Designing a nanobody against a bacterial nucleotidyl transferase domain protein

The target is a bacterial polymerase nucleotidyl transferase domain-containing protein.

Target sequence: MNGDTKTRAVIKKLVQRLVAGYAPEKIILFGSYAYGRPDADSDIDLLIIKATRERFFDRLDTVRRVTTGTHPHIPFEPIVLTPKEVERRVKAGDQFLSEILQKGEVLYAA

Starting nanobody, numbered sequentially rather than by an antibody scheme: QVQLVESGGGSVQPGESLRLSCQASGRISSFFIMAWYRQAPGKQRELVARILSQDTTEYGDSAWGRFTISRDNTRNTVYLQMTSLNVEDTAVYYCNGIGFDPDSEFKAENYWGRGTQVTVSS

This is the structural model for those sequences.
């Protein structure tokens, strides 16, 4: 994991809030904090894998509610997919998702 | 390495009480969730109770109103007080903890005990 001590503490808090309040199957850090060179404008990018019947945009609302107050000065960009959606997209050749699964840093697995 | 060790299981009659304990040892400065799960023969493992760092608790359907989870932060111990036990409570009870891996700092890990048997029979 890349980034300064303050940003790393924010990522740790996000993981704690998501595990406790959303109970996902897996959380994967990707983008510049995982395998790039983050700067002041870099997003915290998380792939959250959660078995859920929530619609795609409702998942984002839930995640943002659960993580309220953890990242006041750092952009946070979650992606929430079900395990079946992950499987389907990988089979369909989704290179973006495949890169996250290959190079991302797993921060939690249930 | 982190270890969770359960104790307090045993055989009791219906209506009796038991208190389970789970002692955490090793490099375990902070679990942000501790929980009890159980697994009866032929059934899936199910949540009994969990406790968060702010003493927020959640109970599974089978435990509601009869079981109480509590935590002693000074001893790194979580307890399950079980009352009004019945035959359906017969199971192996597992301690679970979720905390950050001390070597990676940012990876949250599940830790599991080996379980303790609770048997309720007349």
């Amino acid at each position: 994991m890349n980034g300064d001590t303050k940003t790393r503490a924010v990522i740790k808090k996000l993981v704690q809030r998501l595990v406790a309040g959303y109970a996902p199957e897996k959380i994967i850090l990707f983008g510049s904090y995982a395998y790039g060179r983050p700067d002041a404008d870099s997003d915290i990018d998380l792939l959250i894998i959660k078995a859920t019947r929530e619609r795609f945009f409702d998942r984002l609302d839930t995640v943002r509610r659960v993580t309220t107050g953890t990242h006041p000065h750092i952009p946070f960009e979650p992606i929430v997919l079900t395990p079946k959606e992950v499987e389907r997209r990988v089979k369909a050749g989704d290179q973006f998702l495949s890169e996250i699964l290959q190079k991302g840093e797993v921060l939690y697995a249930a | 390495q982190v270890q969770l060790v359960e104790s307090g299981g045993g055989s009791v009659q219906p209506g009796e009480s038991l208190r389970l304990s789970c002692q955490a040892s090793g490099r375990i400065s902070s679990f942000f969730i501790m929980a009890w799960y159980r697994q009866a023969p032929g059934k899936q493992r199910e949540l009994v109770a969990r406790i968060l760092s702010q003493d927020t608790t959640e109970y599974g359907d089978s435990a509601w109103g009869r079981f109480t989870i509590s935590r002693d932060n000074t001893r790194n111990t979580v307890y399950l007080q079980m009352t009004s036990l019945n035959v359906e409570d017969t199971a192996v009870y597992y301690c679970n903890g979720i905390g950050f891996d001390p070597d990676s700092e940012f990876k949250a890990e599940n830790y599991w005990g080996r379980g303790t048997q609770v048997t309720v029979s007349s």

The structures and binding outcomes here are all computed predictions, with no laboratory measurements behind them.

What happens when the starting nanobody receives S53→E in CDR2 and N110→P in CDR3?

Prediction: Predicted affinity increases greatly, and this variant becomes the parent sequence, the base for further substitutions. Binder N110 only grazes target Y108, A109 and A110, whereas proline rests against A110. Its rigid, nonpolar ring may suit that small side chain. Binder E53 keeps serine's faint contact with target Q16 and also brushes K13, while binder L52 loosens from target A20. Neither substitution can be credited alone.

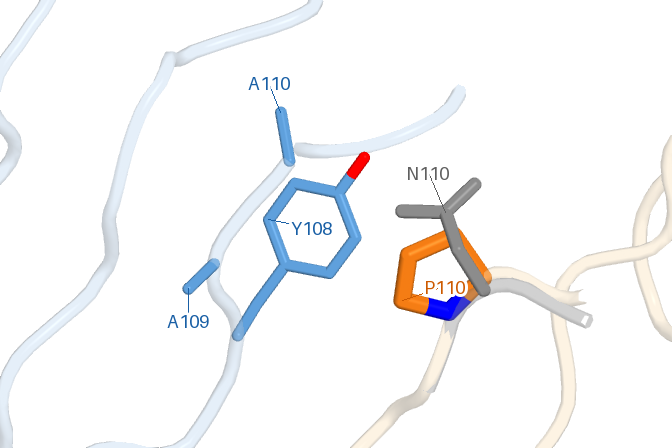
N110→P is shown with the old side chain in gray, the new one in orange, and target Y108, A109 and A110 in blue. The close-ups each come from a single predicted structure, whose polar contacts are dashed; a bond that most other predictions lack is treated as absent in the text.

How does the parent sequence respond to K107→L and P110→E, both in CDR3?

Prediction: Predicted affinity decreases sharply, so the parent sequence stays. In the parent, binder K107 lies against target V106 and L107, and binder P110 against target A110. The variant cannot be placed reliably on the target, so its contacts cannot tell us which substitution is responsible.

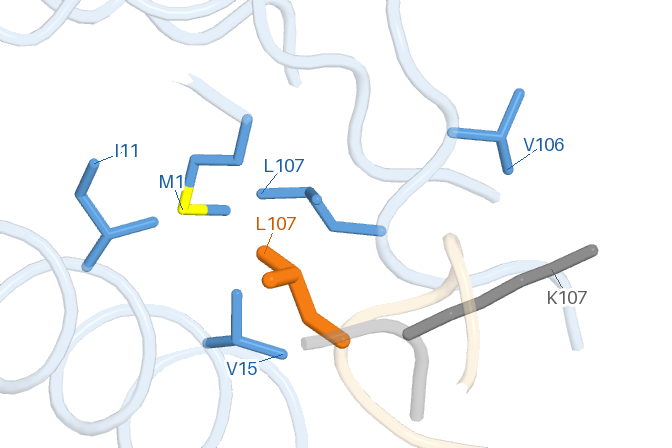
K107→L is overlaid on the parent's pose near target V15, V106 and L107.

What follows from I33→S in CDR1 together with I98→V in CDR3?

Prediction: There is a large decrease in predicted affinity, and neither substitution is kept. Binder I33 covers V19 and A20 on the target helix, but serine makes no lasting contact. Valine at 98 still meets target V19, as isoleucine does. Binder R50 loses its hydrogen bond to the target A20 backbone, although binder L52 and P110 gain contact with target A20 and Y108, respectively. Lost nonpolar cover at 33 is a plausible cause, but this pair does not isolate it.

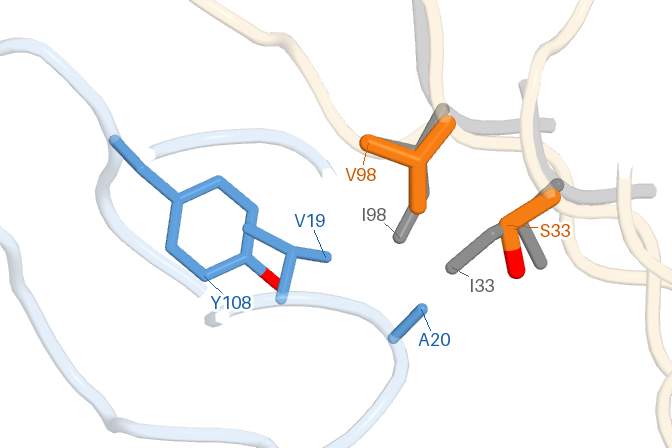
I98→V and I33→S appear with target V19, A20 and Y108.

What is the effect of pairing E53→T in CDR2 with K107→I in CDR3?

Prediction: Predicted affinity decreases greatly, leaving the parent sequence in place. The substitutions replace a glutamate that skims target K13 and Q16 and a lysine that lies along target V106 and L107. No dependable bound structure emerges, so the cause remains open.

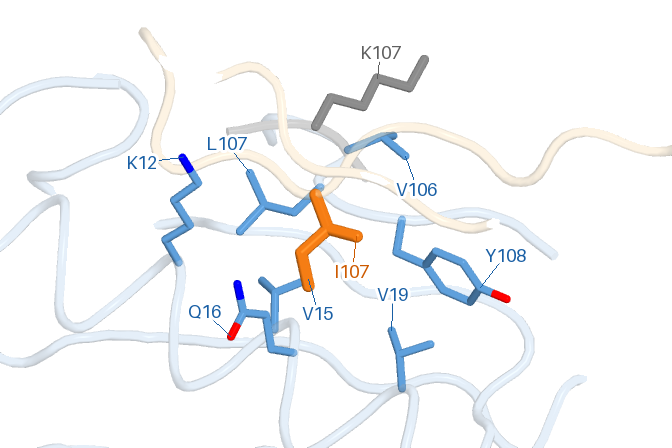
K107→I is overlaid on the parent's pose near target V15, V106, L107 and Y108.

What does R50→V in CDR2 do on its own?

Prediction: It decreases predicted affinity, and arginine is retained. Binder R50 lies against target A20 and donates a hydrogen bond to its backbone, while valine has no stable contact. The site appears to reward a side chain with the reach and polar tip that valine lacks.

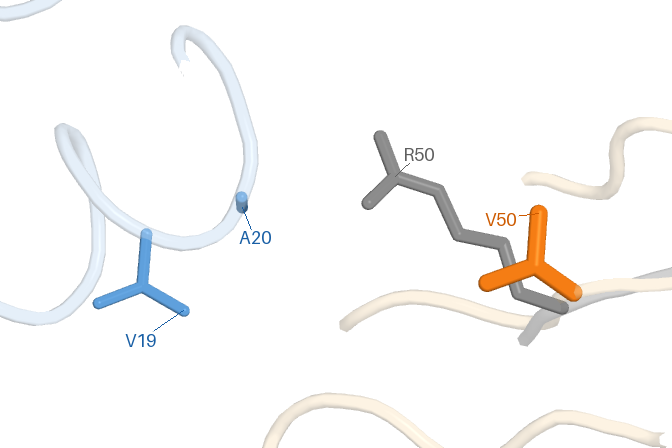
R50→V is shown beside target V19 and A20.

How does I33→Y in CDR1 fare?

Prediction: Predicted affinity decreases steeply, and the variant is dropped. Tyrosine still meets target A20 but gives up isoleucine's contact with V19. Taken with the serine variant, this suggests that the nonpolar patch favors a particular aliphatic shape, which a larger, flat ring does not reproduce.

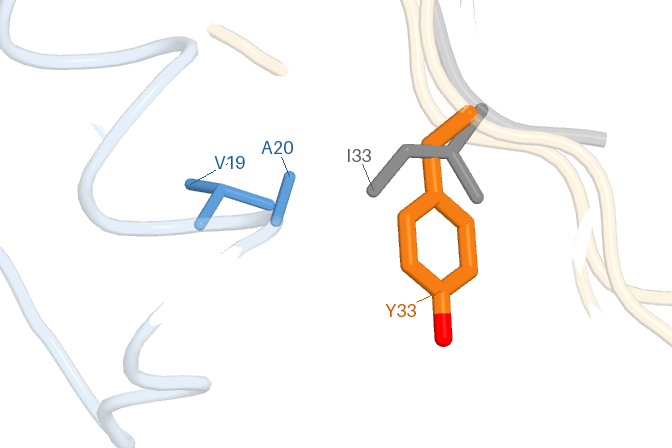
I33→Y is shown beside target V19 and A20.

What happens with L52→T and E53→D in CDR2, plus I98→M in CDR3?

Prediction: The combination decreases predicted affinity and is not carried forward. Threonine at 52, like leucine, only brushes target A20. Aspartate at 53 turns a faint contact with target Q16 into a hydrogen bond, while methionine at 98 contacts target Y108 instead of V19. Leaving V19 may cost more than the new bond supplies, though the effects cannot be separated.

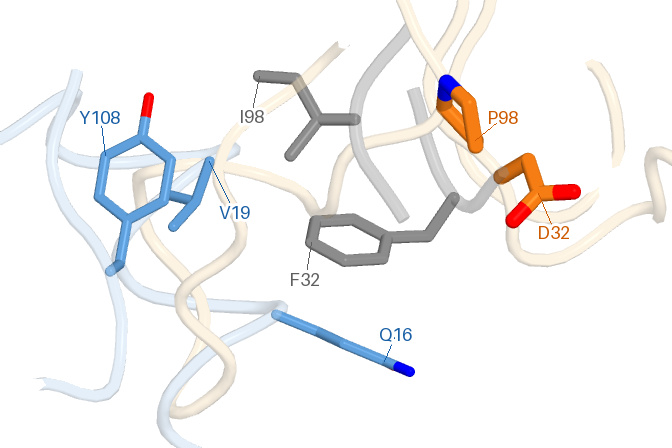
I98→P and F32→D are overlaid on the parent's pose near target Q16, V19 and Y108.

That pair, F32→D in CDR1 with I98→P in CDR3, is a separate variant, tried on the same parent just before the triple substitution. How does it fare?

Prediction: Predicted affinity decreases greatly, and the parent sequence stands. Binder F32 normally lies over target Q16 and V19, and binder I98 also meets V19. Aspartate brings charge to that largely nonpolar site and proline restricts the backbone, but without a reliable pose these explanations are conjecture.

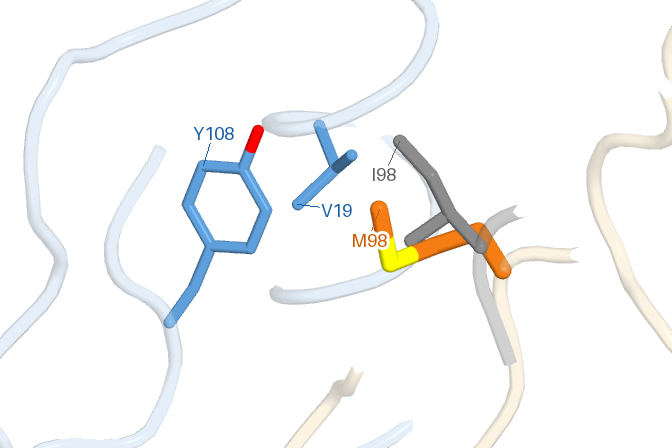
I98→M, from the triple substitution, appears with target V19 and Y108.

What results from L52→R in CDR2 with I98→L and F100→M in CDR3?

Prediction: A large decrease in predicted affinity rules this variant out. In the parent, binder L52 grazes target A20, I98 meets target V19, and F100 spans target K12, V15 and Q16. All three substitutions alter the face presented to the helix, but the variant's placement is too uncertain to assign blame.

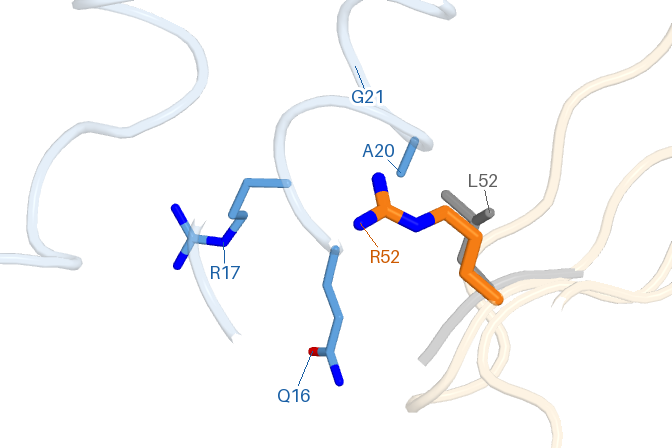
L52→R is overlaid on the parent's pose near target Q16, R17, A20 and G21.

How do L52→I and E53→Y in CDR2 combine with P110→Q in CDR3?

Prediction: Predicted affinity decreases, and none is kept. Binder position 52 remains at the fringe of target A20, and tyrosine at 53 sits more fully against target Q16 than glutamate does. Glutamine at 110 only skims target Y108 and A110, so losing proline's closer fit may outweigh the tyrosine contact.

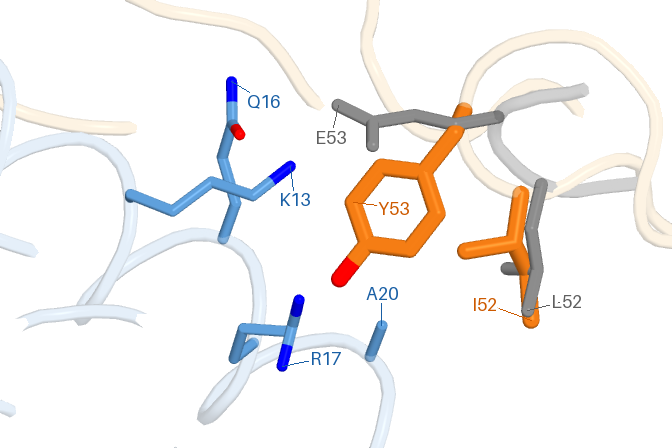
E53→Y and L52→I appear with target K13, Q16, R17 and A20.

What about L52→V in CDR2 with A108→E and P110→F in CDR3?

Prediction: Predicted affinity decreases sharply, and the parent sequence is unchanged. Parent L52 has little contact, but binder A108 forms a backbone-to-backbone hydrogen bond with target L107 and rests on target Y108, while binder P110 meets target A110. Larger side chains might disturb this pairing with the target strand, though no trustworthy pose confirms it.

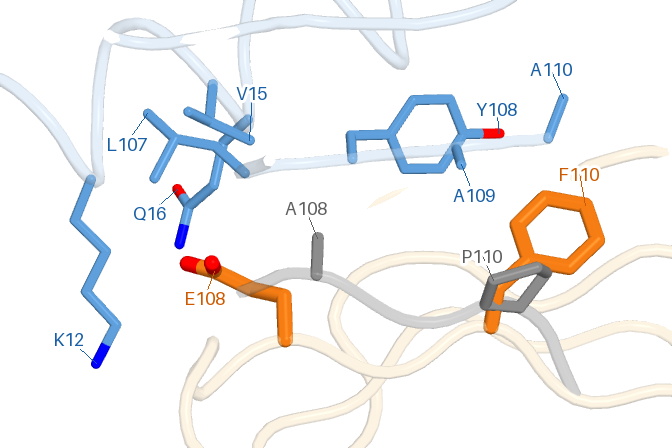
A108→E and P110→F are overlaid on the parent's pose near target L107, Y108, A109 and A110.

What does F106→L in CDR3 do alone?

Prediction: Predicted affinity increases, and this variant becomes the parent sequence. Leucine keeps phenylalanine's contacts with target M1, R8 and K12 and also reaches I11. A smaller, branched side chain may settle more easily against the helix while remaining hydrophobic.

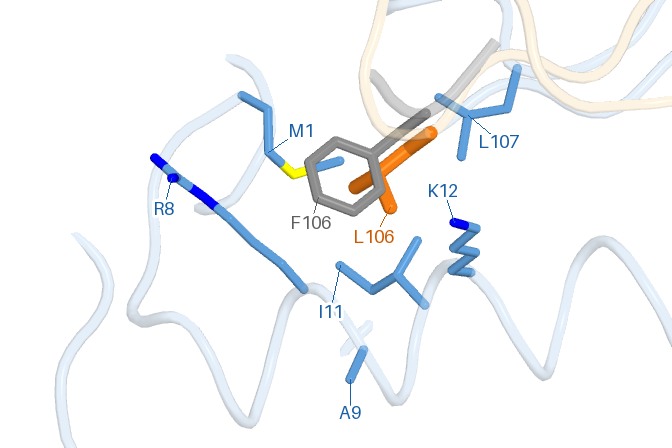
F106→L is shown among target M1, R8, I11 and K12.

What follows from D101→S, K107→L and E109→L, all in CDR3?

Prediction: Together they increase predicted affinity, and all three enter the parent sequence. Binder position 101 has no lasting contact before or after. Lysine at 107 contacts only target L107 in the preceding parent, whereas leucine covers both V106 and L107. Leucine at 109 brushes target A109, where glutamate has no stable contact, and binder R50 and L52 close in on target A20.

Trading charges for nonpolar side chains plausibly suits this hydrophobic strand, although no substitution is isolated. The result also suggests that P110→E is the liability in the earlier variant containing K107→L, with the caveat that the backgrounds differ.

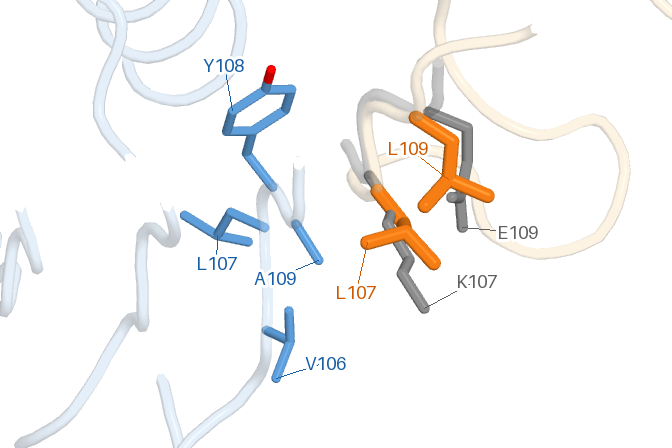
K107→L and E109→L appear along target V106, L107, Y108 and A109.

How does this parent respond to R50→F in CDR2 with F100→D and L106→I in CDR3?

Prediction: Predicted affinity decreases greatly, so the variant is discarded. It removes the arginine that bonds to target A20 and the ring spanning target K12, V15 and Q16, and it reshapes the side chain against target M1 and K12. Any of these could matter, since the new binding arrangement is unresolved.

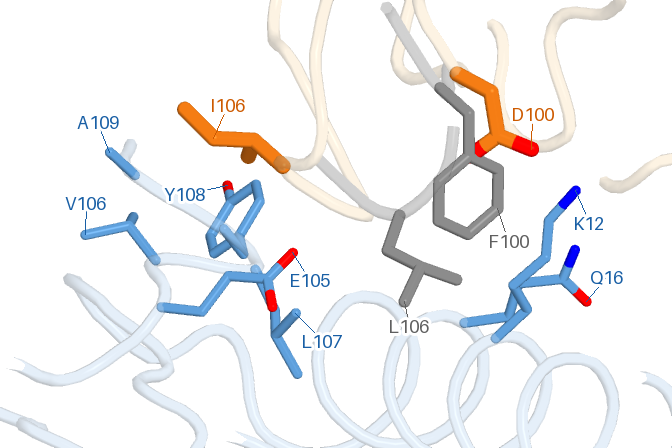
L106→I and F100→D are overlaid on the parent's pose near target K12, Q16 and L107.

What is the effect of F100→W, L106→R and L109→I in CDR3?

Prediction: Predicted affinity decreases, and the parent sequence stays. Tryptophan keeps phenylalanine's helix contacts. Arginine at 106 leaves target M1, lies against target K12 and L107, hydrogen-bonds to the target Y33 backbone and forms a salt bridge with target E105. The binder's own E105 gains a backbone hydrogen bond with target K12, and its P110 reaches target Y108. However, binder position 109 loses its light contact and L52 loosens from target A20. The contacts do not readily explain the outcome, though removing water from arginine may be costly.

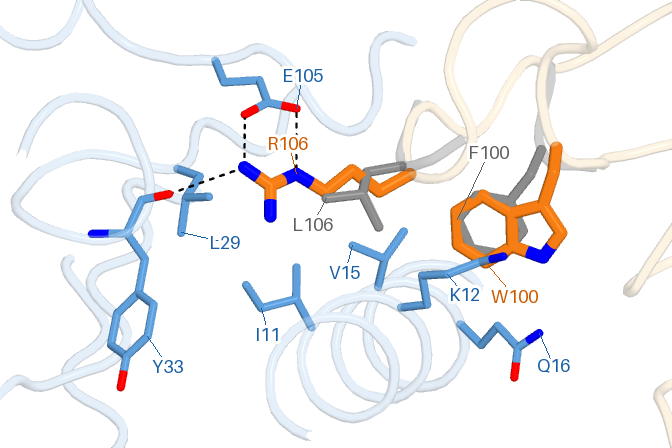
L106→R and F100→W appear with target K12, V15, Q16, Y33 and E105.

What happens with I33→T in CDR1?

Prediction: The substitution decreases predicted affinity and is not retained. Threonine is branched like isoleucine but shorter and polar, and it loses target V19 and only grazes A20. Binder R50 also loses its contact and hydrogen bond with target A20. That bond disappears in the serine variant too, so bulk at 33 may help position R50.

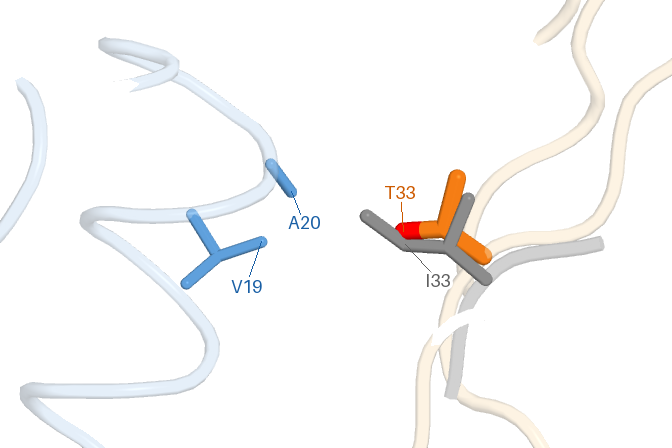
I33→T is shown beside target V19 and A20.

How do F32→Q in CDR1 and A108→F in CDR3 fare together?

Prediction: Predicted affinity decreases, and both are set aside. Glutamine at 32 keeps target Q16 but loses V19. Phenylalanine at 108 preserves the backbone bond to target L107 and adds contacts with target V15, Q16, V19 and Y108. Meanwhile, binder I98 loses target V19 and binder F100 loses target V15, so the new ring may displace useful neighbors.

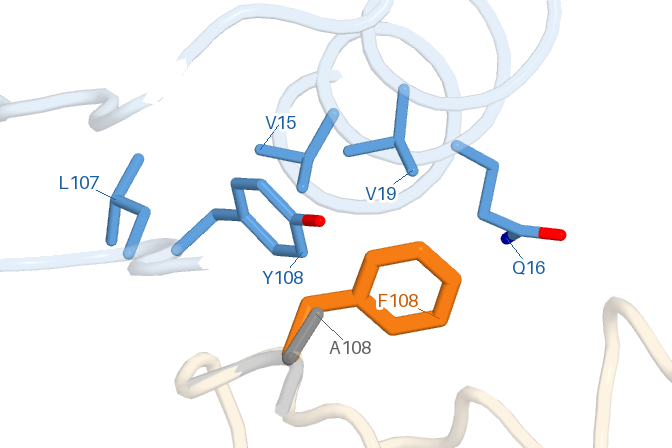
A108→F is shown among target V15, Q16, V19, L107 and Y108.

What does L109→F in CDR3 do?

Prediction: Predicted affinity decreases, so leucine stays. A glancing contact with target A109 gives way to an equally light one with target Y108, a shift that does not explain the loss.

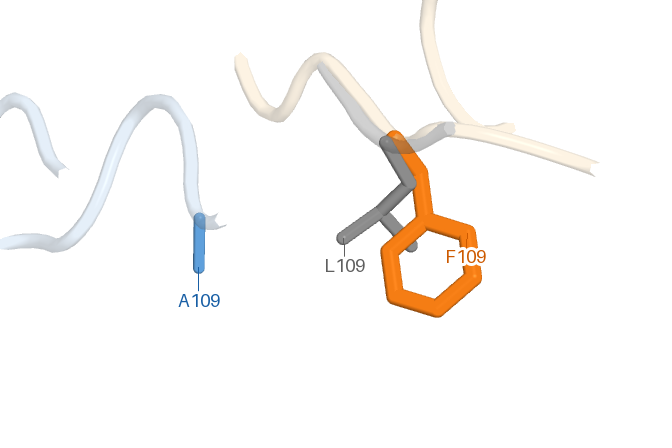
L109→F is shown beside target A109.

The best design overall carries S53→E, D101→S, F106→L, K107→L, E109→L and N110→P. Its predicted affinity is far higher than that of the starting nanobody, and its interface is modelled with confidence.

Final sequence: QVQLVESGGGSVQPGESLRLSCQASGRISSFFIMAWYRQAPGKQRELVARILEQDTTEYGDSAWGRFTISRDNTRNTVYLQMTSLNVEDTAVYYCNGIGFSPDSELLALPYWGRGTQVTVSS

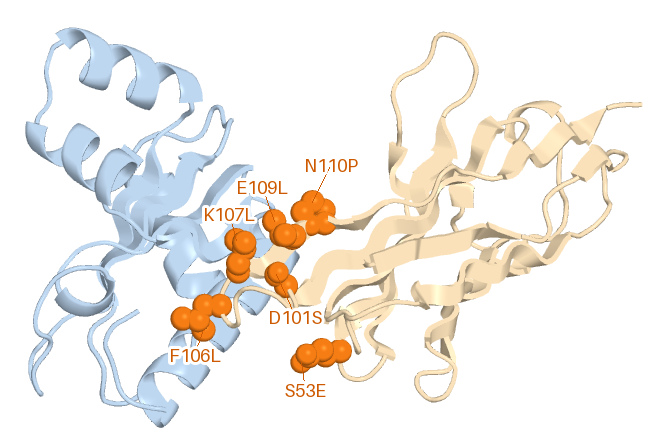
The final complex shows the target in pale blue and the binder in pale orange, with side chains that differ from the start as orange spheres.

The predictions favor a binder that covers the target helix with well-fitted hydrophobic side chains. Aromatic F32 and F100 and aliphatic I33 and I98 together cover target K12, V15, Q16, V19 and A20, and leucine is preferred to phenylalanine at binder position 106, against target M1 and K12. Binder R50 supplies a long hydrogen-bond donor for the target A20 backbone, with L52 alongside. In the final model, binder E53 and E105 form salt bridges with target K13 and R8, respectively, though their separate value is untested.

Along the target strand, the favored design has leucine at binder position 107, a small alanine at 108 whose backbone pairs with target L107, leucine at 109, and proline at 110 against target A110.

The predictions disfavor small polar or large aromatic residues at binder position 33, valine at 50 and phenylalanine at 109. Variants replacing binder F32, I98, F100, A108 or P110 also lose predicted affinity, though always alongside other substitutions. Added bulk or new polar bonds are no guarantee of a predicted gain, especially where existing nonpolar contacts are given up.